# Designing a minibinder against ATP synthase subunit delta

The target is ATP synthase subunit delta from the FCB group of bacteria.

Target sequence: MNAPEVVRRYAATLLEAAAELKSEAQVQADVERLQATLEVSAELSSCLRNRLMDSQVHRSLLESLFAGKVQPLTLNFLLLLAERRRAGLLPEILAAFTDLFDARQGILQAEVRSAVELSEEQREQLRQRLEVYTGKQVRLSARVDSSLKGGAIAQVGDTVFDGSLVRHLQRLQEQLAGALATHR

Starting binder sequence: SEESEEERERREDALLKAELYLQMLPSAMREVAENPGEESEEERRRRRRQFELIMRAFRRALRQAQ

Every structure and outcome here is a computed prediction, and none has been measured experimentally.

## Trial 1: Tyr21 to Leu, Arg60 to Gln

Changing the binder's Tyr21 to Leu and Arg60 to Gln is predicted to weaken binding greatly. Tyr21, in the first helix, lies against the target's Ala17 and Leu21 and hydrogen-bonds to its Glu20. Arg60, in the second helix, forms a salt bridge with that same glutamate. Both replacements only graze the target, and a new contact between binder Ala57 and target Glu20 does not compensate. Removing a hydroxyl and a positive charge together probably leaves the carboxylate poorly paired. The starting design remains the best design so far.

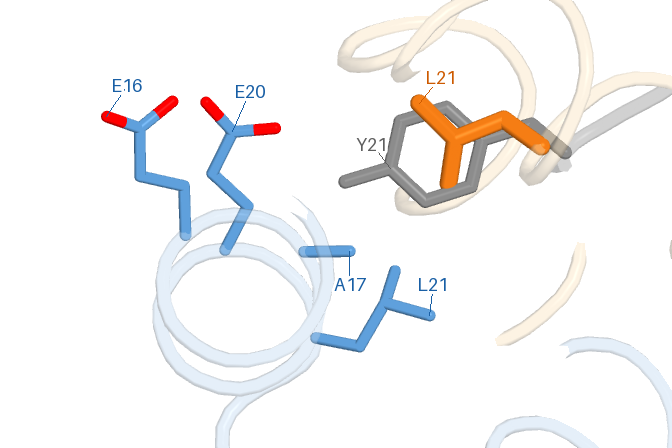
Binder Tyr21 to Leu beside target Glu16, Ala17, Glu20 and Leu21, with the old side chain gray, the new one orange and target residues blue. These views use one predicted model apiece and draw its polar contacts as dashes; the text counts only contacts that most of the models share.

## Trial 2: Tyr21 to Val, Gln50 to Met

With Tyr21 to Val and Gln50 to Met, the binder scores far below the starting design. It has no reliable placement on the target, so new contacts cannot be read. Gln50, in the second helix, has no lasting contact to lose, which makes position 21 the likelier cause. Valine has neither tyrosine's broad ring nor its hydroxyl for target Glu20. Neither substitution is kept.

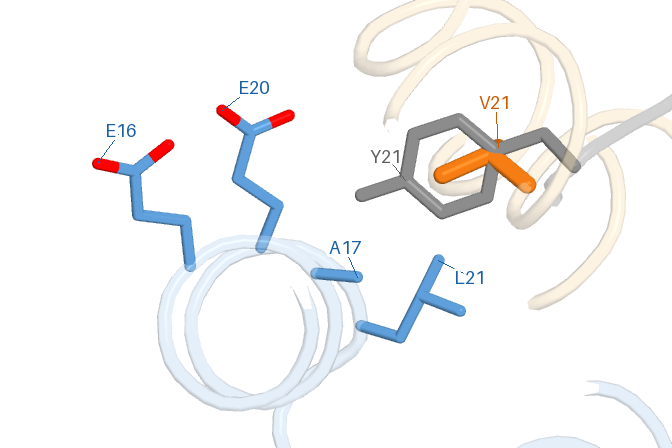
Binder Tyr21 to Val near target Glu16, Ala17, Glu20 and Leu21.

## Trial 3: Glu12 to Asp, Leu20 to Ala

Glu12 to Asp and Leu20 to Ala, both in the binder's first helix, are predicted to be very damaging and are dropped. Glu12 only brushes target Arg9, whereas Leu20 nestles among the target's Leu73, Asn76, Phe77 and Leu80. The variant's binding position is uncertain. A plausible explanation is that alanine's methyl group leaves this largely hydrophobic pocket unfilled, although the pair does not isolate that effect.

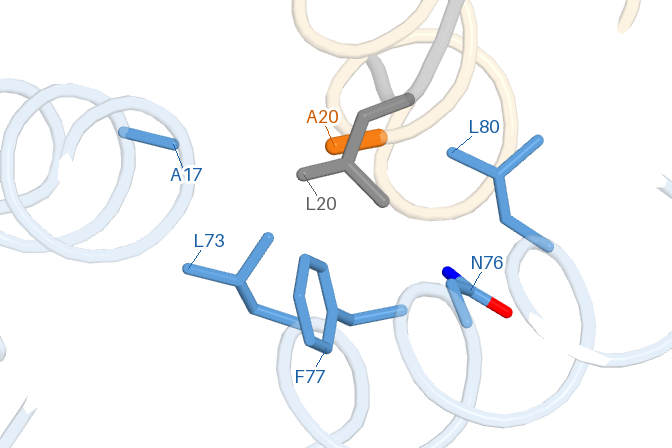
Binder Leu20 to Ala with target Ala17, Leu73, Asn76, Phe77 and Leu80.

## Trial 4: Pro26 to Arg, Ser27 to Asn

Substituting binder Pro26 to Arg and Ser27 to Asn is predicted to strengthen binding. Neither original residue holds a steady contact, and Arg26 makes none in this model either. Asn27 hydrogen-bonds to target Asn76, and binder Gln23 now rests against that residue too. Removing a proline may also make the first helix more regular, since proline lacks the backbone NH that helices use for hydrogen bonding. The gain cannot be assigned to either change alone, and both enter the best design so far.

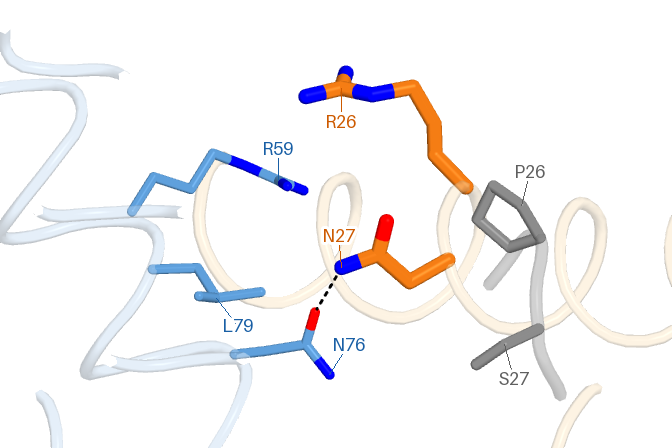
Binder Ser27 to Asn and Pro26 to Arg near target Arg59, Asn76 and Leu79.

## Trial 5: Glu12 to Gln, Leu53 to Glu

Binder Glu12 to Gln and Leu53 to Glu are predicted to be tolerated, with little net change. In the best design so far, Glu12 forms a salt bridge with target Arg9. Glutamine trades this for a hydrogen bond and close packing. On the second helix, Glu53 still leans on target Leu21 as leucine does, perhaps through its methylene groups, while binder Ile54 loses that contact. Neither original side chain seems essential, but the pair offers no gain and is not kept.

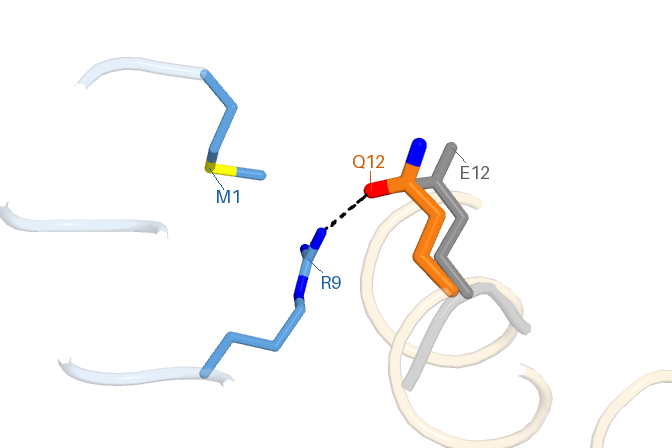
Binder Glu12 to Gln with target Met1 and Arg9.

## Trial 6: Leu16 to Thr, Gln23 to Val

Changing Leu16 to Thr and Gln23 to Val in the binder's first helix is predicted to boost binding. Thr16 retains leucine's contacts with target Arg9, Tyr10 and Thr13, and Val23 retains glutamine's contact with target Asn76.

The differences appear around them. Binder Leu20 gains target Thr13 and loses Asn76, binder Asp13 stops packing on target Arg9, and binder Met24 leaves target Pro72. Like charges also draw close, with binder Glu12 near target Glu5 and binder Arg26 near target Arg59. The compact side chains may let the helix settle differently, but these contacts do not clearly explain the gain. Both substitutions are carried forward.

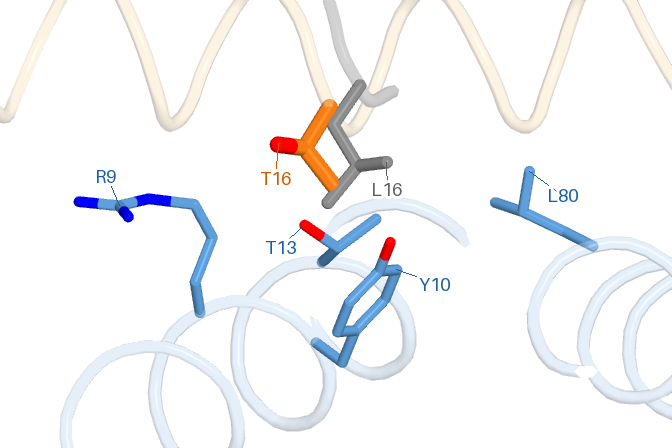
Binder Leu16 to Thr with target Arg9, Tyr10, Thr13 and Leu80.

## Trial 7: Leu20 to Met, Arg26 to Lys

The binder carrying Leu20 to Met and Arg26 to Lys scores far below the best design so far and is set aside. Before the change, Leu20 fits against target Thr13, Leu73, Phe77 and Leu80, while Arg26 bridges to target Glu83 despite the nearby Arg59. Afterward, no dependable arrangement emerges. The substitutions preserve hydrophobicity and charge, so shape may matter: methionine lacks leucine's branching, and lysine lacks arginine's flat guanidinium group. Either could be responsible.

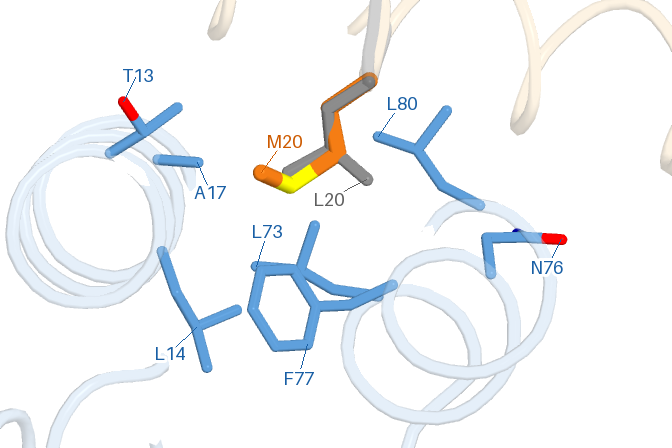
Binder Leu20 to Met among target Thr13, Leu14, Ala17, Leu73, Asn76, Phe77 and Leu80.

## Trial 8: Leu20 to Asn, Tyr21 to Thr

Binder Leu20 to Asn and Tyr21 to Thr are predicted to diminish binding sharply. The binder no longer docks with any certainty. Asparagine would bring a polar amide to the hydrophobic pocket that leucine fills. Threonine keeps a hydroxyl, but is probably too short to reach target Glu20 or cover target Ala17 and Leu21 as tyrosine does. The best design so far is unchanged.

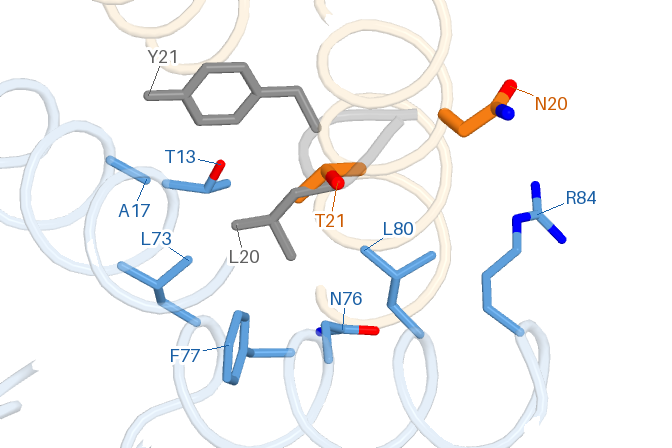
Binder Leu20 to Asn and Tyr21 to Thr, overlaid on the earlier design's pose, with target Thr13, Ala17, Asn76, Leu73, Phe77, Leu80 and Arg84.

## Trial 9: Glu12 to Ile, Lys17 to Gln

Glu12 to Ile and Lys17 to Gln, in the binder's first helix, are predicted to weaken binding substantially. Ile12 still touches target Arg9 but cannot form a salt bridge. Gln17 stays against target Thr13 but gives up lysine's packing and salt bridge with target Glu20. The binder shifts, and its Tyr21 loses both the hydrogen bond to target Glu20 and the contact with target Leu21. This outweighs any relief from moving binder Glu9 and position 12 out of conflict with target Glu5.

Because a neutral residue at position 12 is tolerated in trial 5, the loss of Lys17 is the stronger suspect. Neither substitution is kept.

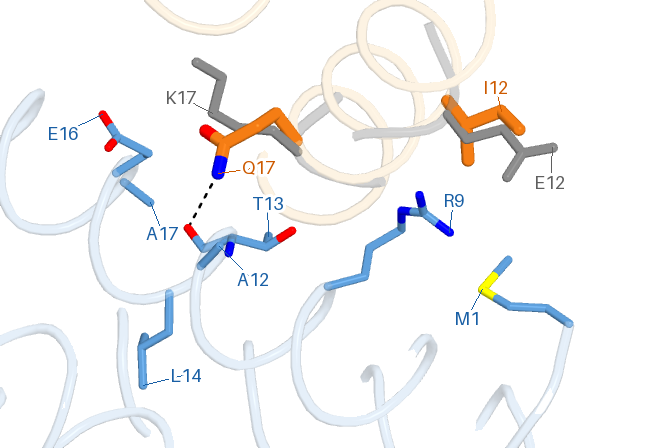
Binder Lys17 to Gln and Glu12 to Ile with target Met1, Arg9, Ala12, Thr13, Leu14, Glu16 and Ala17.

## Trial 10: Arg8 to Tyr, Thr16 to Lys

Binder Arg8 to Tyr together with Thr16 to Lys is predicted to be highly damaging. Arg8 only skims target Glu5, while Thr16 sits against target Arg9, Tyr10 and Thr13. With no trustworthy model of the new complex, the cause is uncertain. A long, positive lysine may be hard to accommodate beside target Arg9, in a space that accepts uncharged leucine or threonine. The pair is discarded.

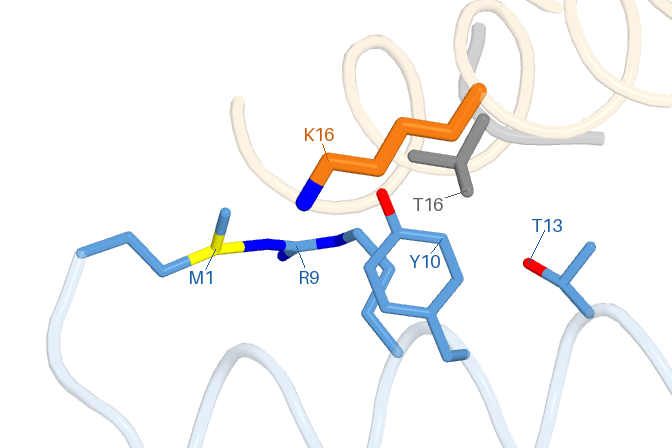
Binder Thr16 to Lys, overlaid on the earlier design's pose, with target Met1, Arg9, Tyr10 and Thr13.

## Trial 11: Leu20 to Lys, Tyr21 to Lys

With Leu20 to Lys and Tyr21 to Lys, the binder scores far below the best design so far. It finds no convincing position on the target. Lys21 could in principle pair with target Glu20, but it lacks tyrosine's ring for packing. Lys20 would have to bury a charge among target Leu73, Phe77 and Leu80, which is usually costly. The binder keeps Leu20 and Tyr21.

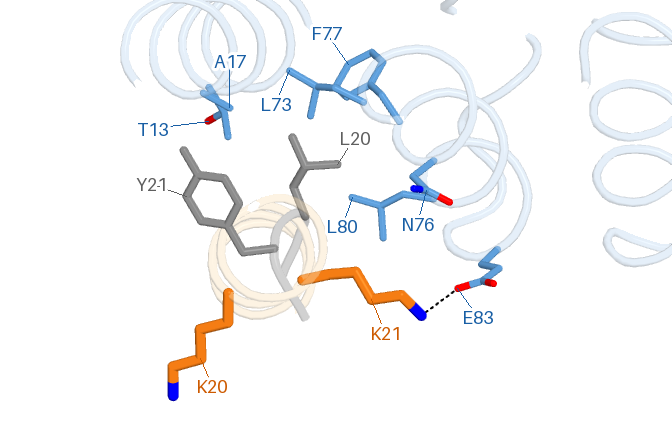
Binder Tyr21 to Lys and Leu20 to Lys with target Thr13, Ala17, Leu73, Asn76, Phe77, Leu80 and Glu83.

## Trial 12: Arg30 to Lys, Leu53 to Trp

Changing binder Arg30 to Lys and Leu53 to Trp is predicted to diminish binding. Lys30, in the first helix, leaves a positive charge near target Arg59, just as arginine does. Trp53 extends leucine's contact with target Leu21 to include target Glu20. Binder Leu20 regains target Asn76, but binder Tyr21 and Met24 both lose target Leu21. The bulky indole may displace useful neighboring contacts, though the lysine could also contribute. Neither change is carried forward.

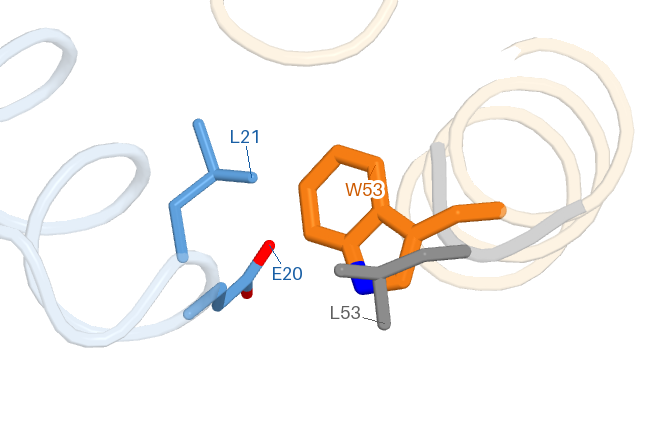
Binder Leu53 to Trp beside target Glu20 and Leu21.

## Trial 13: Asp13 to Ile, Ala57 to Leu

Binder Asp13 to Ile and Ala57 to Leu are predicted to be advantageous. Ile13 exchanges aspartate's salt bridge with target Arg9 for packing against that arginine and target Ala12. On the second helix, Leu57 reaches target Glu20 and Leu21, where alanine only grazes the glutamate. Binder Thr16 gains a hydrogen bond to target Arg9, and binder Leu20 trades target Thr13 for Asn76.

Binder Tyr21 and Met24 lose target Leu21 here too, so that loss alone cannot explain trial 12. The larger side chains may help by covering more of the target's surface, though their contributions are not separated. Both join the best design so far.

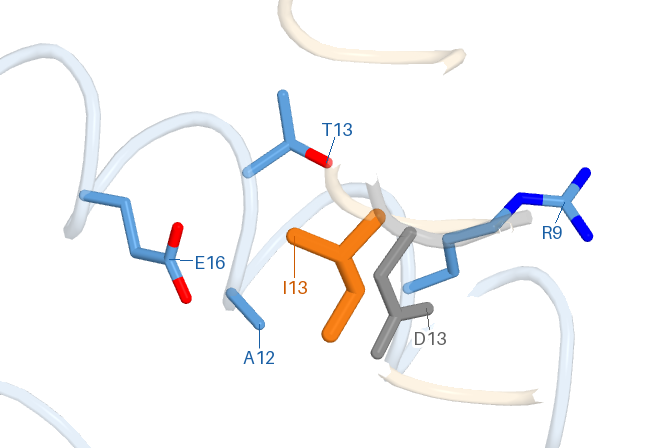
Binder Asp13 to Ile with target Arg9, Ala12, Thr13 and Glu16.

## Trial 14: Glu19 to Gln, Asn27 to Val

With Glu19 to Gln and Asn27 to Val, the binder scores about level with the best design so far. Glu19, in the first helix, lies on target Leu80 and forms a salt bridge with target Arg84, while Asn27 hydrogen-bonds to target Arg59 and Asn76. Both replacements make only glancing contact.

Around target Arg9, binder Glu9 gains a salt bridge and Glu12 gains packing, while Ile13 loses its packing and Thr16 its hydrogen bond. The bonds at positions 19 and 27 therefore seem dispensable or readily offset, which cautions against crediting Asn27 for trial 4. The pair is not adopted.

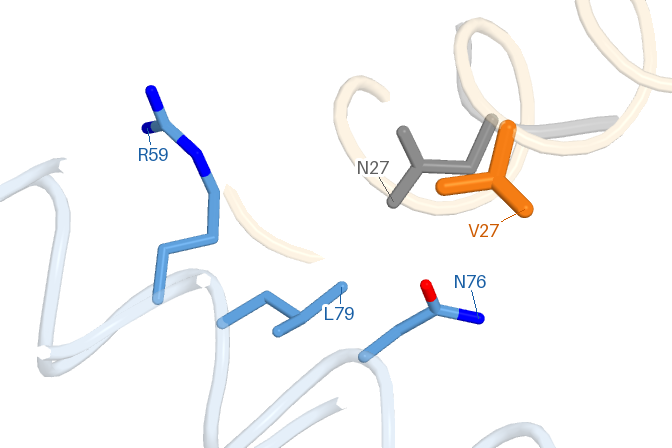
Binder Asn27 to Val near target Arg59, Asn76 and Leu79.

## Trial 15: Glu12 to Tyr, Glu19 to Phe

Binder Glu12 to Tyr and Glu19 to Phe are predicted to leave binding essentially unchanged. Tyr12 lies against target Arg9 in place of the salt bridge, and Phe19 only brushes target Leu80 and Arg84. Binder Thr16 loses its hydrogen bond to target Arg9, but binder Glu9 picks up a salt bridge there and may compensate. Both positions accept an aromatic ring without evident benefit, so the glutamates stay.

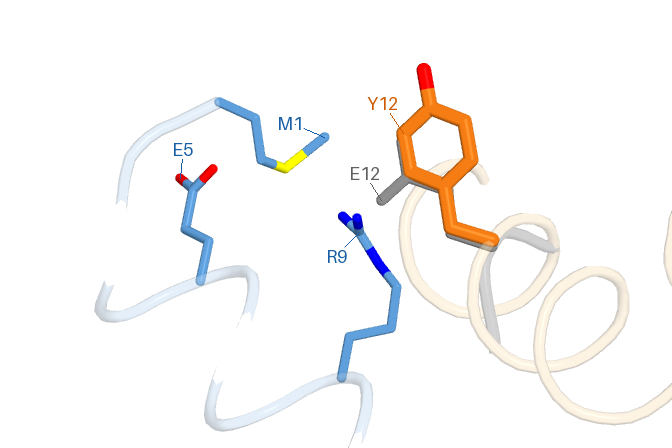
Binder Glu12 to Tyr with target Met1, Glu5 and Arg9.

## Trial 16: Glu19 to Asp, Leu57 to Glu

Binder Glu19 to Asp and Leu57 to Glu are predicted to be tolerated, with no clear gain or loss. Asp19 preserves the contact with target Leu80 and the salt bridge to target Arg84. Glu57 still touches target Glu20, now charge against like charge, but loses target Leu21. Binder Tyr21 and Met24 return to that leucine, perhaps offsetting the cost. Position 57 thus seems not to require a hydrophobic residue. Neither substitution is kept.

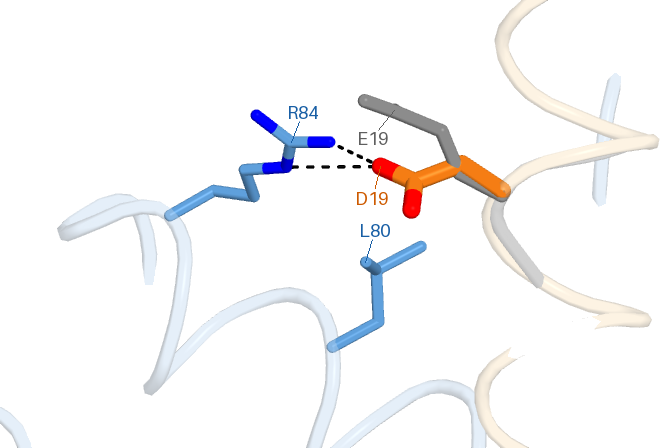
Binder Glu19 to Asp with target Leu80 and Arg84.

## The resulting design

The best design overall comes from trial 13 and carries Asp13 to Ile, Leu16 to Thr, Gln23 to Val, Pro26 to Arg, Ser27 to Asn and Ala57 to Leu. It scores far above the starting design, and its interface is predicted with confidence.

Final binder sequence: SEESEEERERREIALTKAELYLVMLRNAMREVAENPGEESEEERRRRRRQFELIMRLFRRALRQAQ

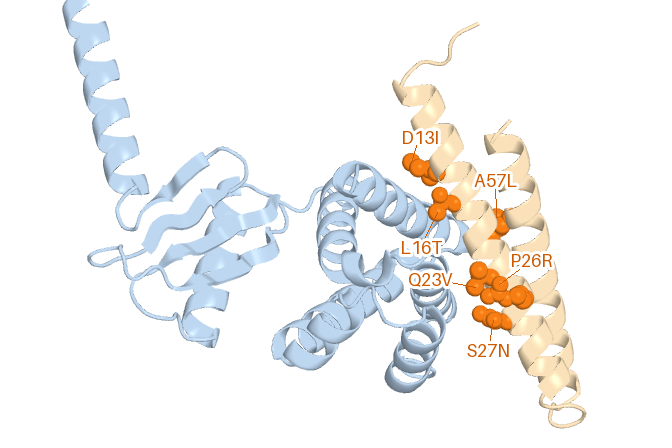
The whole final complex, with the target pale blue, the binder pale orange and side chains that differ from the start shown as orange spheres.

## What this target wants from a binder

The predictions favor a helix that places Leu20 among the target's Leu73, Asn76, Phe77 and Leu80, with binder Val23 and Met24 packing alongside. They also favor binder Tyr21 resting on target Ala17 and hydrogen-bonding to target Glu20, supported by a salt bridge from binder Lys17. Every variant that replaces Leu20, Tyr21 or Lys17 scores far lower, though always with a second substitution present.

Near target Arg9, the favored binder has uncharged side chains that pack closely, Ile13 and Thr16. Further along, Arg26 in place of proline pairs with target Glu83, and the second helix covers target Leu21 with Leu53, Ile54 and Leu57. Binder positions 12, 19, 27, 53 and 57 each accept a change of chemistry, so their individual contacts appear less critical.

The predictions argue against shrinking binder position 20, making it polar or even exchanging it for methionine, and against stripping target Glu20 of its partners. Lysine at binder position 16 or 26 and tryptophan at 53 also warrant caution, since each appears only in a pair predicted to weaken binding.